# Shaping a nanobody against a ParE-like toxin

An aspartate stands out from a helix of the ParE-like toxin of *Anaeroplasma*, offering hydrogen bonds beside a largely hydrophobic surface. This protein, part of a type II ParDE toxin-antitoxin system, is our target, and the sequence shown may be just one domain.

Target: MIYSYELTDLVIKDIDDTLNYISNKLCNKKAAIDLMNNIEACINNICAFPLSYSNCNYYLIKDDSIRHAVIKNYILVFKIYDNKIIFLRFKYSKQNKIL

Starting nanobody: QVQLVESGGGLVQAGGSLRLSCAASGRTSSIFAMGWFRQAQGKEREFVATINRSGSITYYTNSVKGRFTISRDDATNTVYLQMNSLKPEDTAIYYCAASKLIPGSGIDLPEAYNYWGQGTQVTVSS

Computed backbone of the complex, before any changes:
């Protein structure tokens, strides 16, 4: 079964800010494009195999439907529903202590 | 729900310039990328250019590189396509498109875009 997915306004902003930082502040447009492709591939794999990812506990959330994936130095947080995945946050791993 | 309204199309002689605009309204915070496709008579809709929300990532189809420039004004939620050195081959209906999904490797595919404008005709005479 393949889940459909939705991006929250917040995760869209998280991803866009990260891509902008890499492309413009770090002057590495190729790395920003590569990260965007890695995020898309990760989302597709999550939608096919959502239960293969670990529960997300560092946000003080005790909900077994909330999980995370690691993409390079970033964490993509998502919530599993019956027929869809909701992507919640995308954060640099050193920032995972801040909600 | 997002609405897209194109403007700036018209008739121009070869070698001339046009600037297309696409104003987005509605729930624009849900848009990840905006871009342009075009459809010449009797052909399938083809990718022209796209830009992400911050403007940090742009893509162009090869036939327009160096001649067309996509840009974005976040304050007005408007995307522009500056078309220079126009050729008769650029004649088409130009459609604005927006995606709430991350297009990644499919950034040049119509299926990656969720919202479409009505189109604006660009005609380049020889």
């Amino acid at each position: 079964m393949i889940y459909s997915y939705e991006l929250t306004d917040l995760v869209i902003k998280d991803i866009d800010d990260t891509l902008n930082y890499i492309s413009n502040k770090l002057c590495n447009k190729k790395a920003a494009i590569d990260l965007m492709n890695n995020i898309e591939a990760c989302i597709n794999n999550i939608c096919a195999f959502p239960l293969s990812y670990s529960n997300c506990n560092y946000y003080l959330i005790k909900d077994d439907s909330i999980r995370h994936a690691v993409i390079k130095n970033y964490i993509l947080v998502f919530k599993i529903y019956d027929n869809k995945i909701i992507f919640l946050r995308f954060k640099y791993s050193k920032q995972n202590k801040i909600l | 729900q997002v609405q897209l309204v194109e403007s700036g199309g018209g008739l121009v002689q070869a070698g001339g310039s046009l600037r297309l605009s696409c104003a987005a309204s509605g729930r624009t915070s849900s848009i990840f990328a905006m871009g342009w496709f075009r459809q010449a008579q009797g052909k399938e809709r083809e990718f022209v250019a796209t830009i992400n929300r911050s403007g940090s990532i742009t893509y162009y189809t090869n036939s327009v590189k160096g001649r067309f420039t996509i840009s974005r004004d976040d304050a007005t939620n408007t995307v522009y396509l500056q078309m220079n050195s126009l050729k008769p081959e650029d004649t088409a209906i130009y459609y604005c498109a927006a995606s709430k999904l991350i297009p990644g490797s499919g950034i040049d595919l119509p299926e990656a875009y969720n919202y479409w404008g009505q189109g604006t005709q660009v005609t380049v005479s020889s």

Every structure and outcome here reflects how a prediction model sees the interface, and none is measured. Numbering runs sequentially along each chain, not by an antibody scheme.

The aspartate is target D16, met by N52, R53 and S54 of the binder's CDR2. In CDR1, R27 and S29 engage target D9, while F32 rests on target I15, L19 and M36. CDR3 spans target strand residues Y5 and L7 and helix residues N37 and E40.

## CDR3 at the target strand

Trial 1 makes L101K in CDR3, a predicted gain. Lysine lies against target Y5 as leucine does, plausibly using its long hydrocarbon stem while leaving its charge in water. Binder I102 gains packing with target I39, and binder F32 loses it with target I15. L101K enters the baseline, the best design so far.

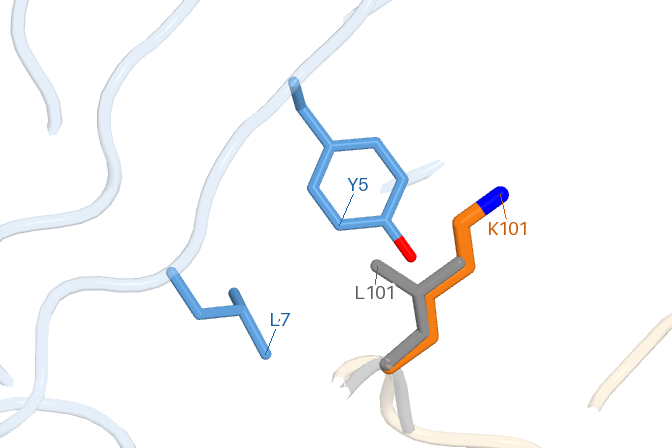
L101K beside target Y5 and L7, with the old side chain gray, the new one orange and target residues blue. Only one of the repeated predictions is pictured each time, with dashes for its possible hydrogen bonds; the description keeps to bonds found in a majority of the models.

Trial 2, K101S+I102P, is strongly disfavored by the calculation. S101 keeps target Y5 and adds a hydrogen bond to it, but P102 trades target L7, I15, I39 and I43 for M36. Binder F32 also comes away from target L19 and M36. The new bond probably cannot repay so much lost hydrophobic packing.

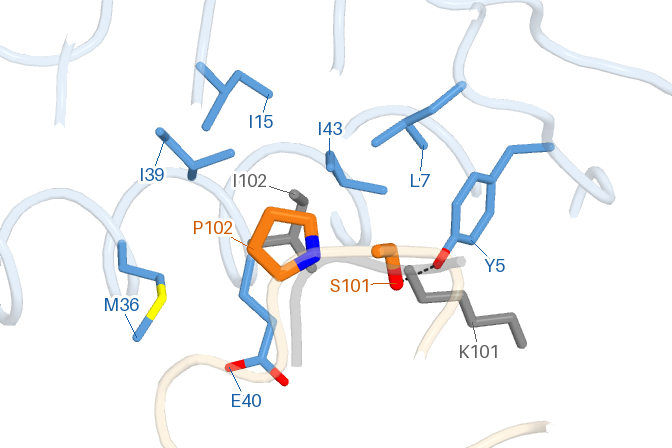
K101S+I102P with target Y5, L7, I15, M36, I39 and I43.

## Around target D16 and D9

R53W, in CDR2, is trial 3, and it is predicted to bind far worse. Baseline R53 lies against target D16, whereas the variant cannot be placed reliably. A rigid, neutral indole may suit this acidic spot less than a flexible, positive arginine.

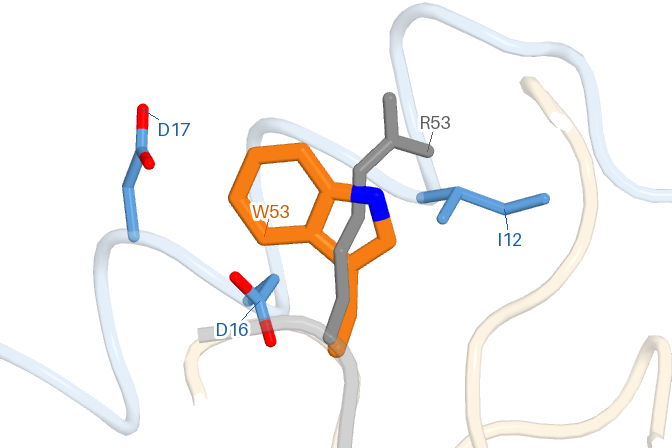
R53W laid onto the earlier design's pose, near target I12, D16 and D17.

Trial 4 combines R27W+I31P+N52P and brings a large predicted loss. In the baseline, R27 forms a salt bridge with target D9, I31 grazes target I12, and N52 hydrogen-bonds to target D16. The variant has no dependable placement. Removing polar partners and constraining CDR1 and CDR2 with prolines could both contribute.

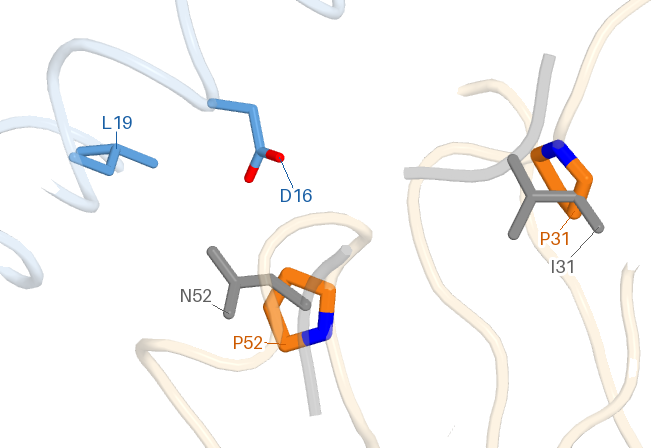
I31P+N52P with target D16 and L19.

In trial 5, S30L+I107T is expected to reduce affinity. L30 in CDR1 only skims target D9 and I12, as serine does, adding a faint touch on target L7. In CDR3, T107 gives up a marginal contact with target M36. Although binder F32 regains target I15, binder R27 loses its salt bridge, I102 its packing with target I39, and S105 its backbone hydrogen bond to target N37. The cost seems to fall outside the mutated positions.

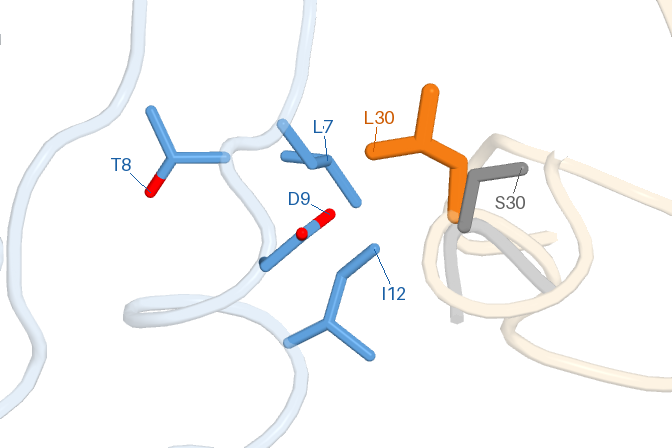
S30L near target L7, T8, D9 and I12.

## Across the helical face

Trial 6, Y59H+L109R, is favored by the calculation. In CDR2, baseline Y59 leans on target M36, while the smaller histidine just brushes target I33 and M36. Position 109 in CDR3 has no lasting target contact either way. These contacts do not explain the gain. Both mutations carry forward.

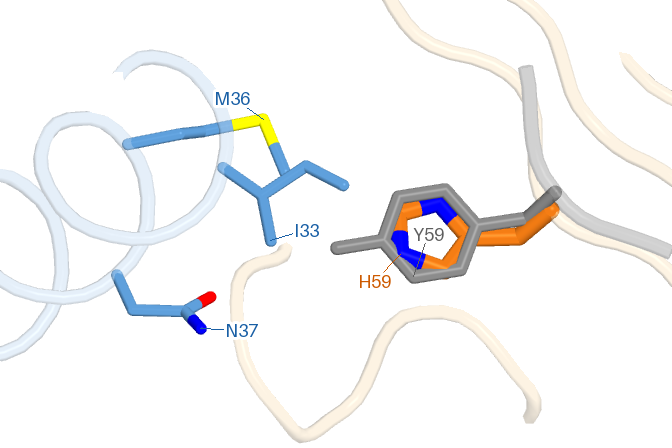
Y59H beside target I33, M36 and N37.

With R27A+I31Y+I102H, trial 7 is predicted to bind much worse. Alanine cannot keep the salt bridge to target D9, tyrosine adds bulk near target I12, and polar histidine replaces an isoleucine nestled against target L7, I15 and I43. Any of these might hurt, and the variant's position is too uncertain to reveal new contacts.

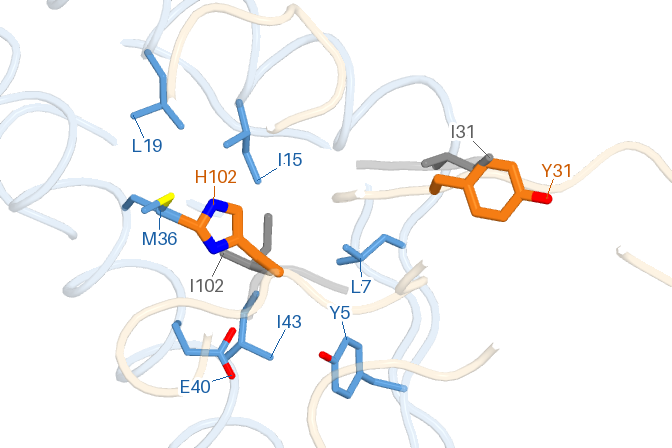
I31Y+I102H with target Y5, L7, I15, L19, M36 and I43.

Trial 8 introduces S30P+S54A+S105A, for a steep predicted loss. P30 stays peripheral, and A105 makes backbone hydrogen bonds to target N37 and E40, which serine only grazes in this baseline. A54 still touches target D16 but loses its hydrogen bonds there and its packing with target N20. Binder N52's hydrogen bond, R27's salt bridge and F32's contact with target L19 also disappear. The missing hydroxyl at 54 is a plausible cause, though it is not tested alone.

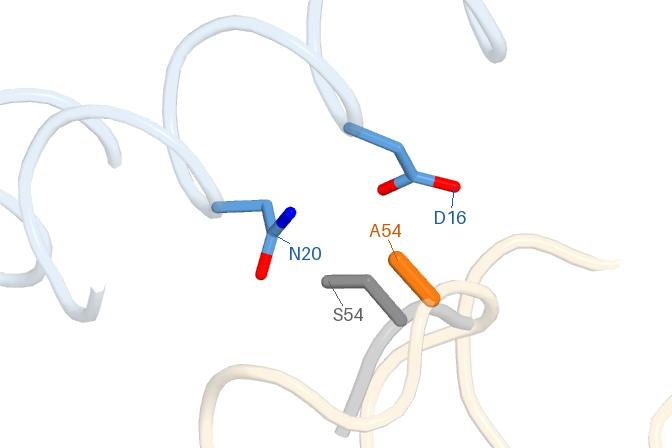
S54A with target D16 and N20.

The calculation strongly disfavors trial 9, R27H+R53N+I57M. H27 hardly reaches target D9, and N53 swaps packing on target D16 for a hydrogen bond. In CDR2, M57 retains target L19, I33 and M36 but loses A32. Removing positive charge beside both aspartates may outweigh the added bond.

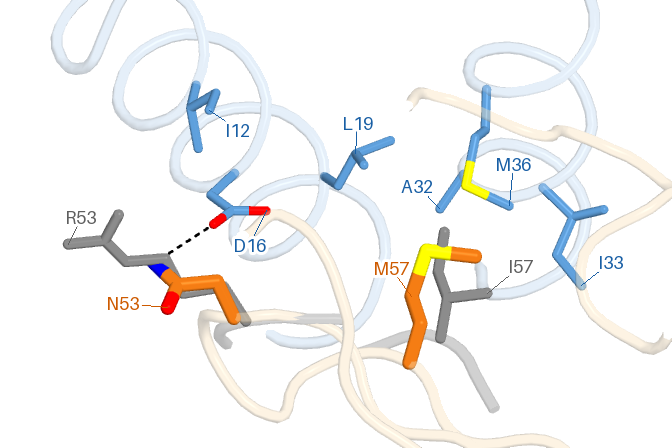
R53N+I57M with target D16, L19, A32, I33 and M36.

## CDR3 near target I39 and E40

Trial 10, G55A+I102V+A112V, is expected to enhance affinity. Position 102 moves from target L7, I15 and I43 to I39 and I43, and binder S105 gains a hydrogen bond to target E40. Neither 55 in CDR2 nor 112 in CDR3 holds a target contact before or after. The shorter valine may let the loop settle better, but the other mutations could act through loop shape. All three join the baseline.

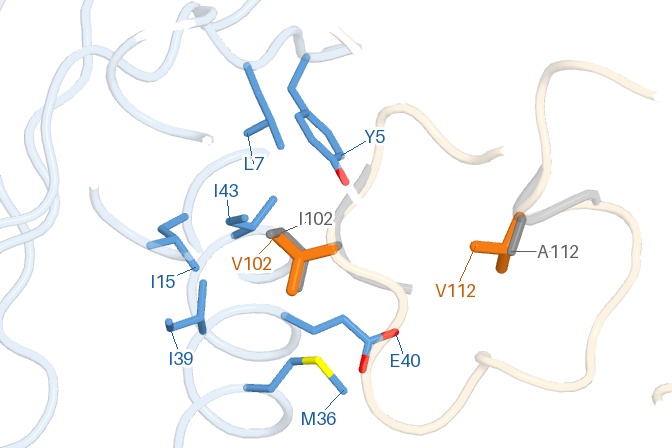
I102V+A112V with target L7, I15, I39, E40 and I43.

V102L+G104A+S105R, trial 11, gives a predicted loss. L102 touches target M36, I39 and E40 but leaves I43. A104 sits closer against target M36, N37 and E40 than glycine and adds a backbone bond to the last, while binder F32 picks up target I12. R105 keeps its backbone bond to target E40, but lacks serine's other bond there and the one to target N37. Extra packing apparently does not replace these particular interactions.

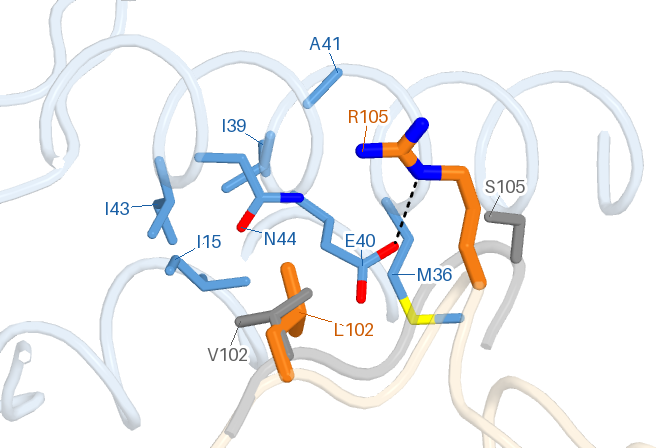
V102L+S105R with target M36, I39, E40 and I43.

Trial 12 tests N52T+S56N+V102Y, which is expected to reduce affinity sharply. T52 exchanges the hydrogen bond to target D16 for packing with target M36. N56 loses target N20 and the backbone bond to target S23, merely brushing target K29. Y102 spreads over target I15, M36, I39, E40 and I43, with a backbone bond to target Y5.

The whole binder shifts: its R53 gains a salt bridge to target D16, its F32 moves from target I15 to L7 and I12, and its R27 and S29 lose their bonds to target D9. A bulky residue may collect contacts while displacing the other loops, although the CDR2 mutations could also be responsible.

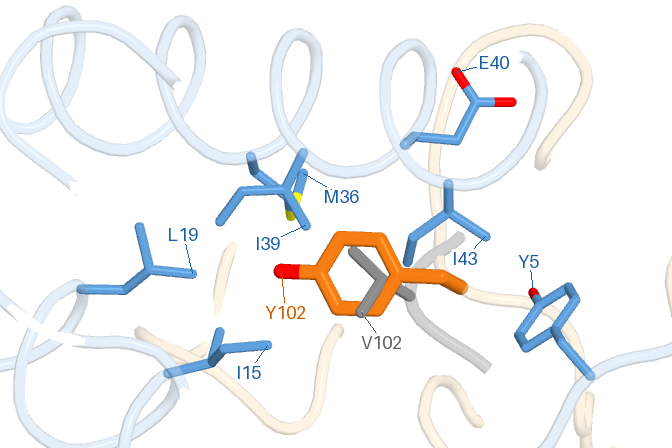
V102Y among target Y5, I15, M36, I39, E40 and I43.

In trial 13, P103R is predicted to bind worse. Arginine turns a slight touch on target E40 into a salt bridge, and binder G104 gains a backbone bond to that glutamate. However, binder S105 loses its backbone bond to target N37. Proline may hold a loop shape that is worth more than an added charge pair.

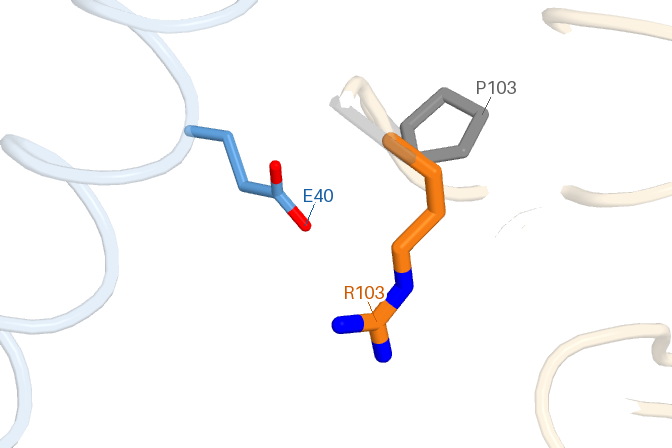
P103R beside target E40.

## The flanks of CDR2 and CDR3

Trial 14 pairs S56E+G104H and is heavily disfavored by the calculation. Baseline S56 fits against target N20 and S23, and G104 passes lightly over target M36, N37 and E40. No trustworthy arrangement emerges for the variant, perhaps because larger side chains crowd one or both sites.

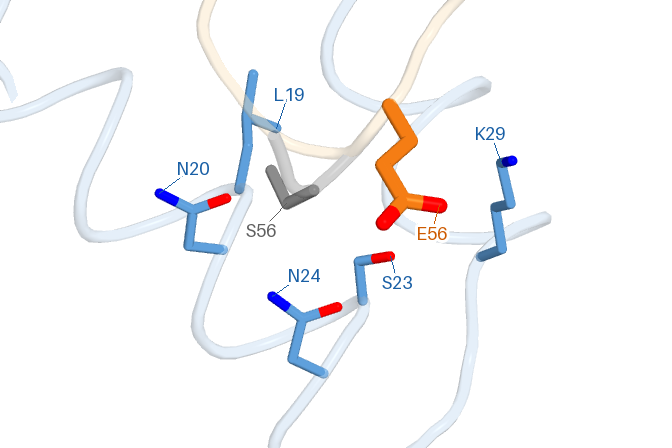
S56E near target L19, N20, S23, N24 and K29.

T58E in CDR2, trial 15, leaves predicted affinity essentially unchanged. Threonine has no consistent partner, while glutamate forms a salt bridge with target K29. The cost of taking the charges out of water may cancel their attraction. The baseline keeps T58.

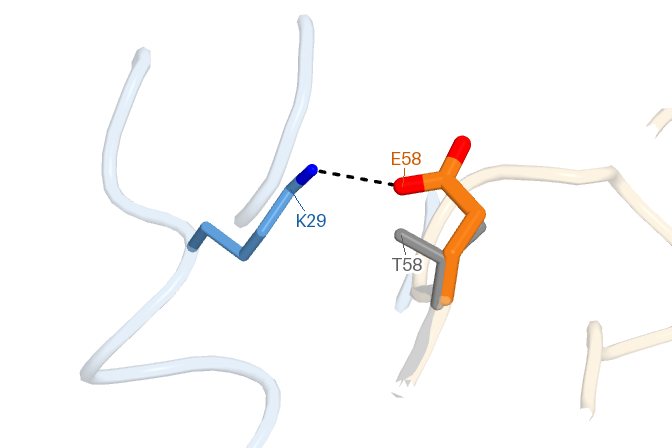
T58E beside target K29.

For trial 16, S54T+G106R, the predicted loss is large. T54 rests against target D16 and N20 without serine's hydrogen bonds, despite having a hydroxyl. R106 in CDR3 presses on target E40, which glycine only grazes. Binder V102 gains a backbone bond to target Y5, and binder F32 loses target L19. Threonine's methyl may spoil the bonding geometry, though the arginine could share the blame.

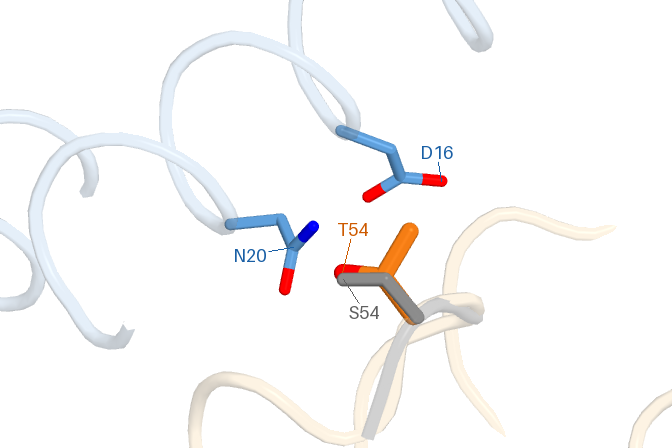
S54T with target D16 and N20.

## The whole interface

The best design comes from trial 10 and carries G55A+Y59H+L101K+I102V+L109R+A112V. It is predicted to bind far better than the start, with moderate confidence in the modelled interface.

Final nanobody: QVQLVESGGGLVQAGGSLRLSCAASGRTSSIFAMGWFRQAQGKEREFVATINRSASITHYTNSVKGRFTISRDDATNTVYLQMNSLKPEDTAIYYCAASKKVPGSGIDRPEVYNYWGQGTQVTVSS

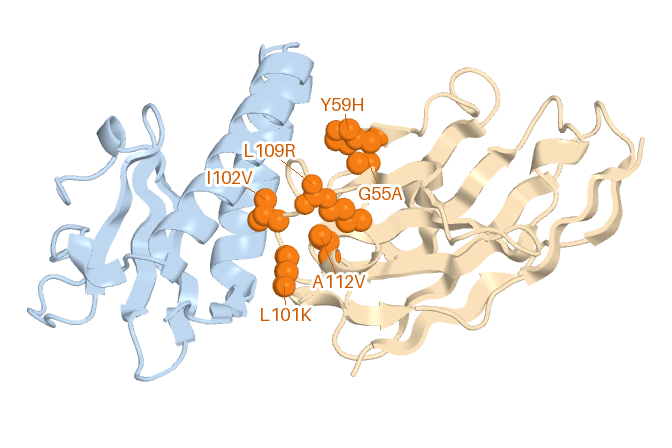
The final complex, with the target pale blue, the binder pale orange and side chains that differ from the start as orange spheres.

The predictions favor a binder that keeps polar partners for both target aspartates: R27 and S29 for target D9, and N52, R53 and S54 for target D16, with a small S56 beside target N20 and S23. Binder F32 and I57 supply hydrophobic cover for target L19 and M36. In CDR3, they favor lysine at 101 against target Y5, a compact branched hydrophobe at 102 toward target I39 and I43, proline at 103, and serine at 105 for target N37 and E40.

They disfavor tryptophan at binder position 53 and arginine at 103. Combinations that strip bonds from the aspartates, put a ring at binder position 102 or enlarge binder G104 or G106 also fare poorly, though individual blame remains uncertain. On this target, the predictions favor preserving the existing hydrogen bonds over simply adding bulk or salt bridges.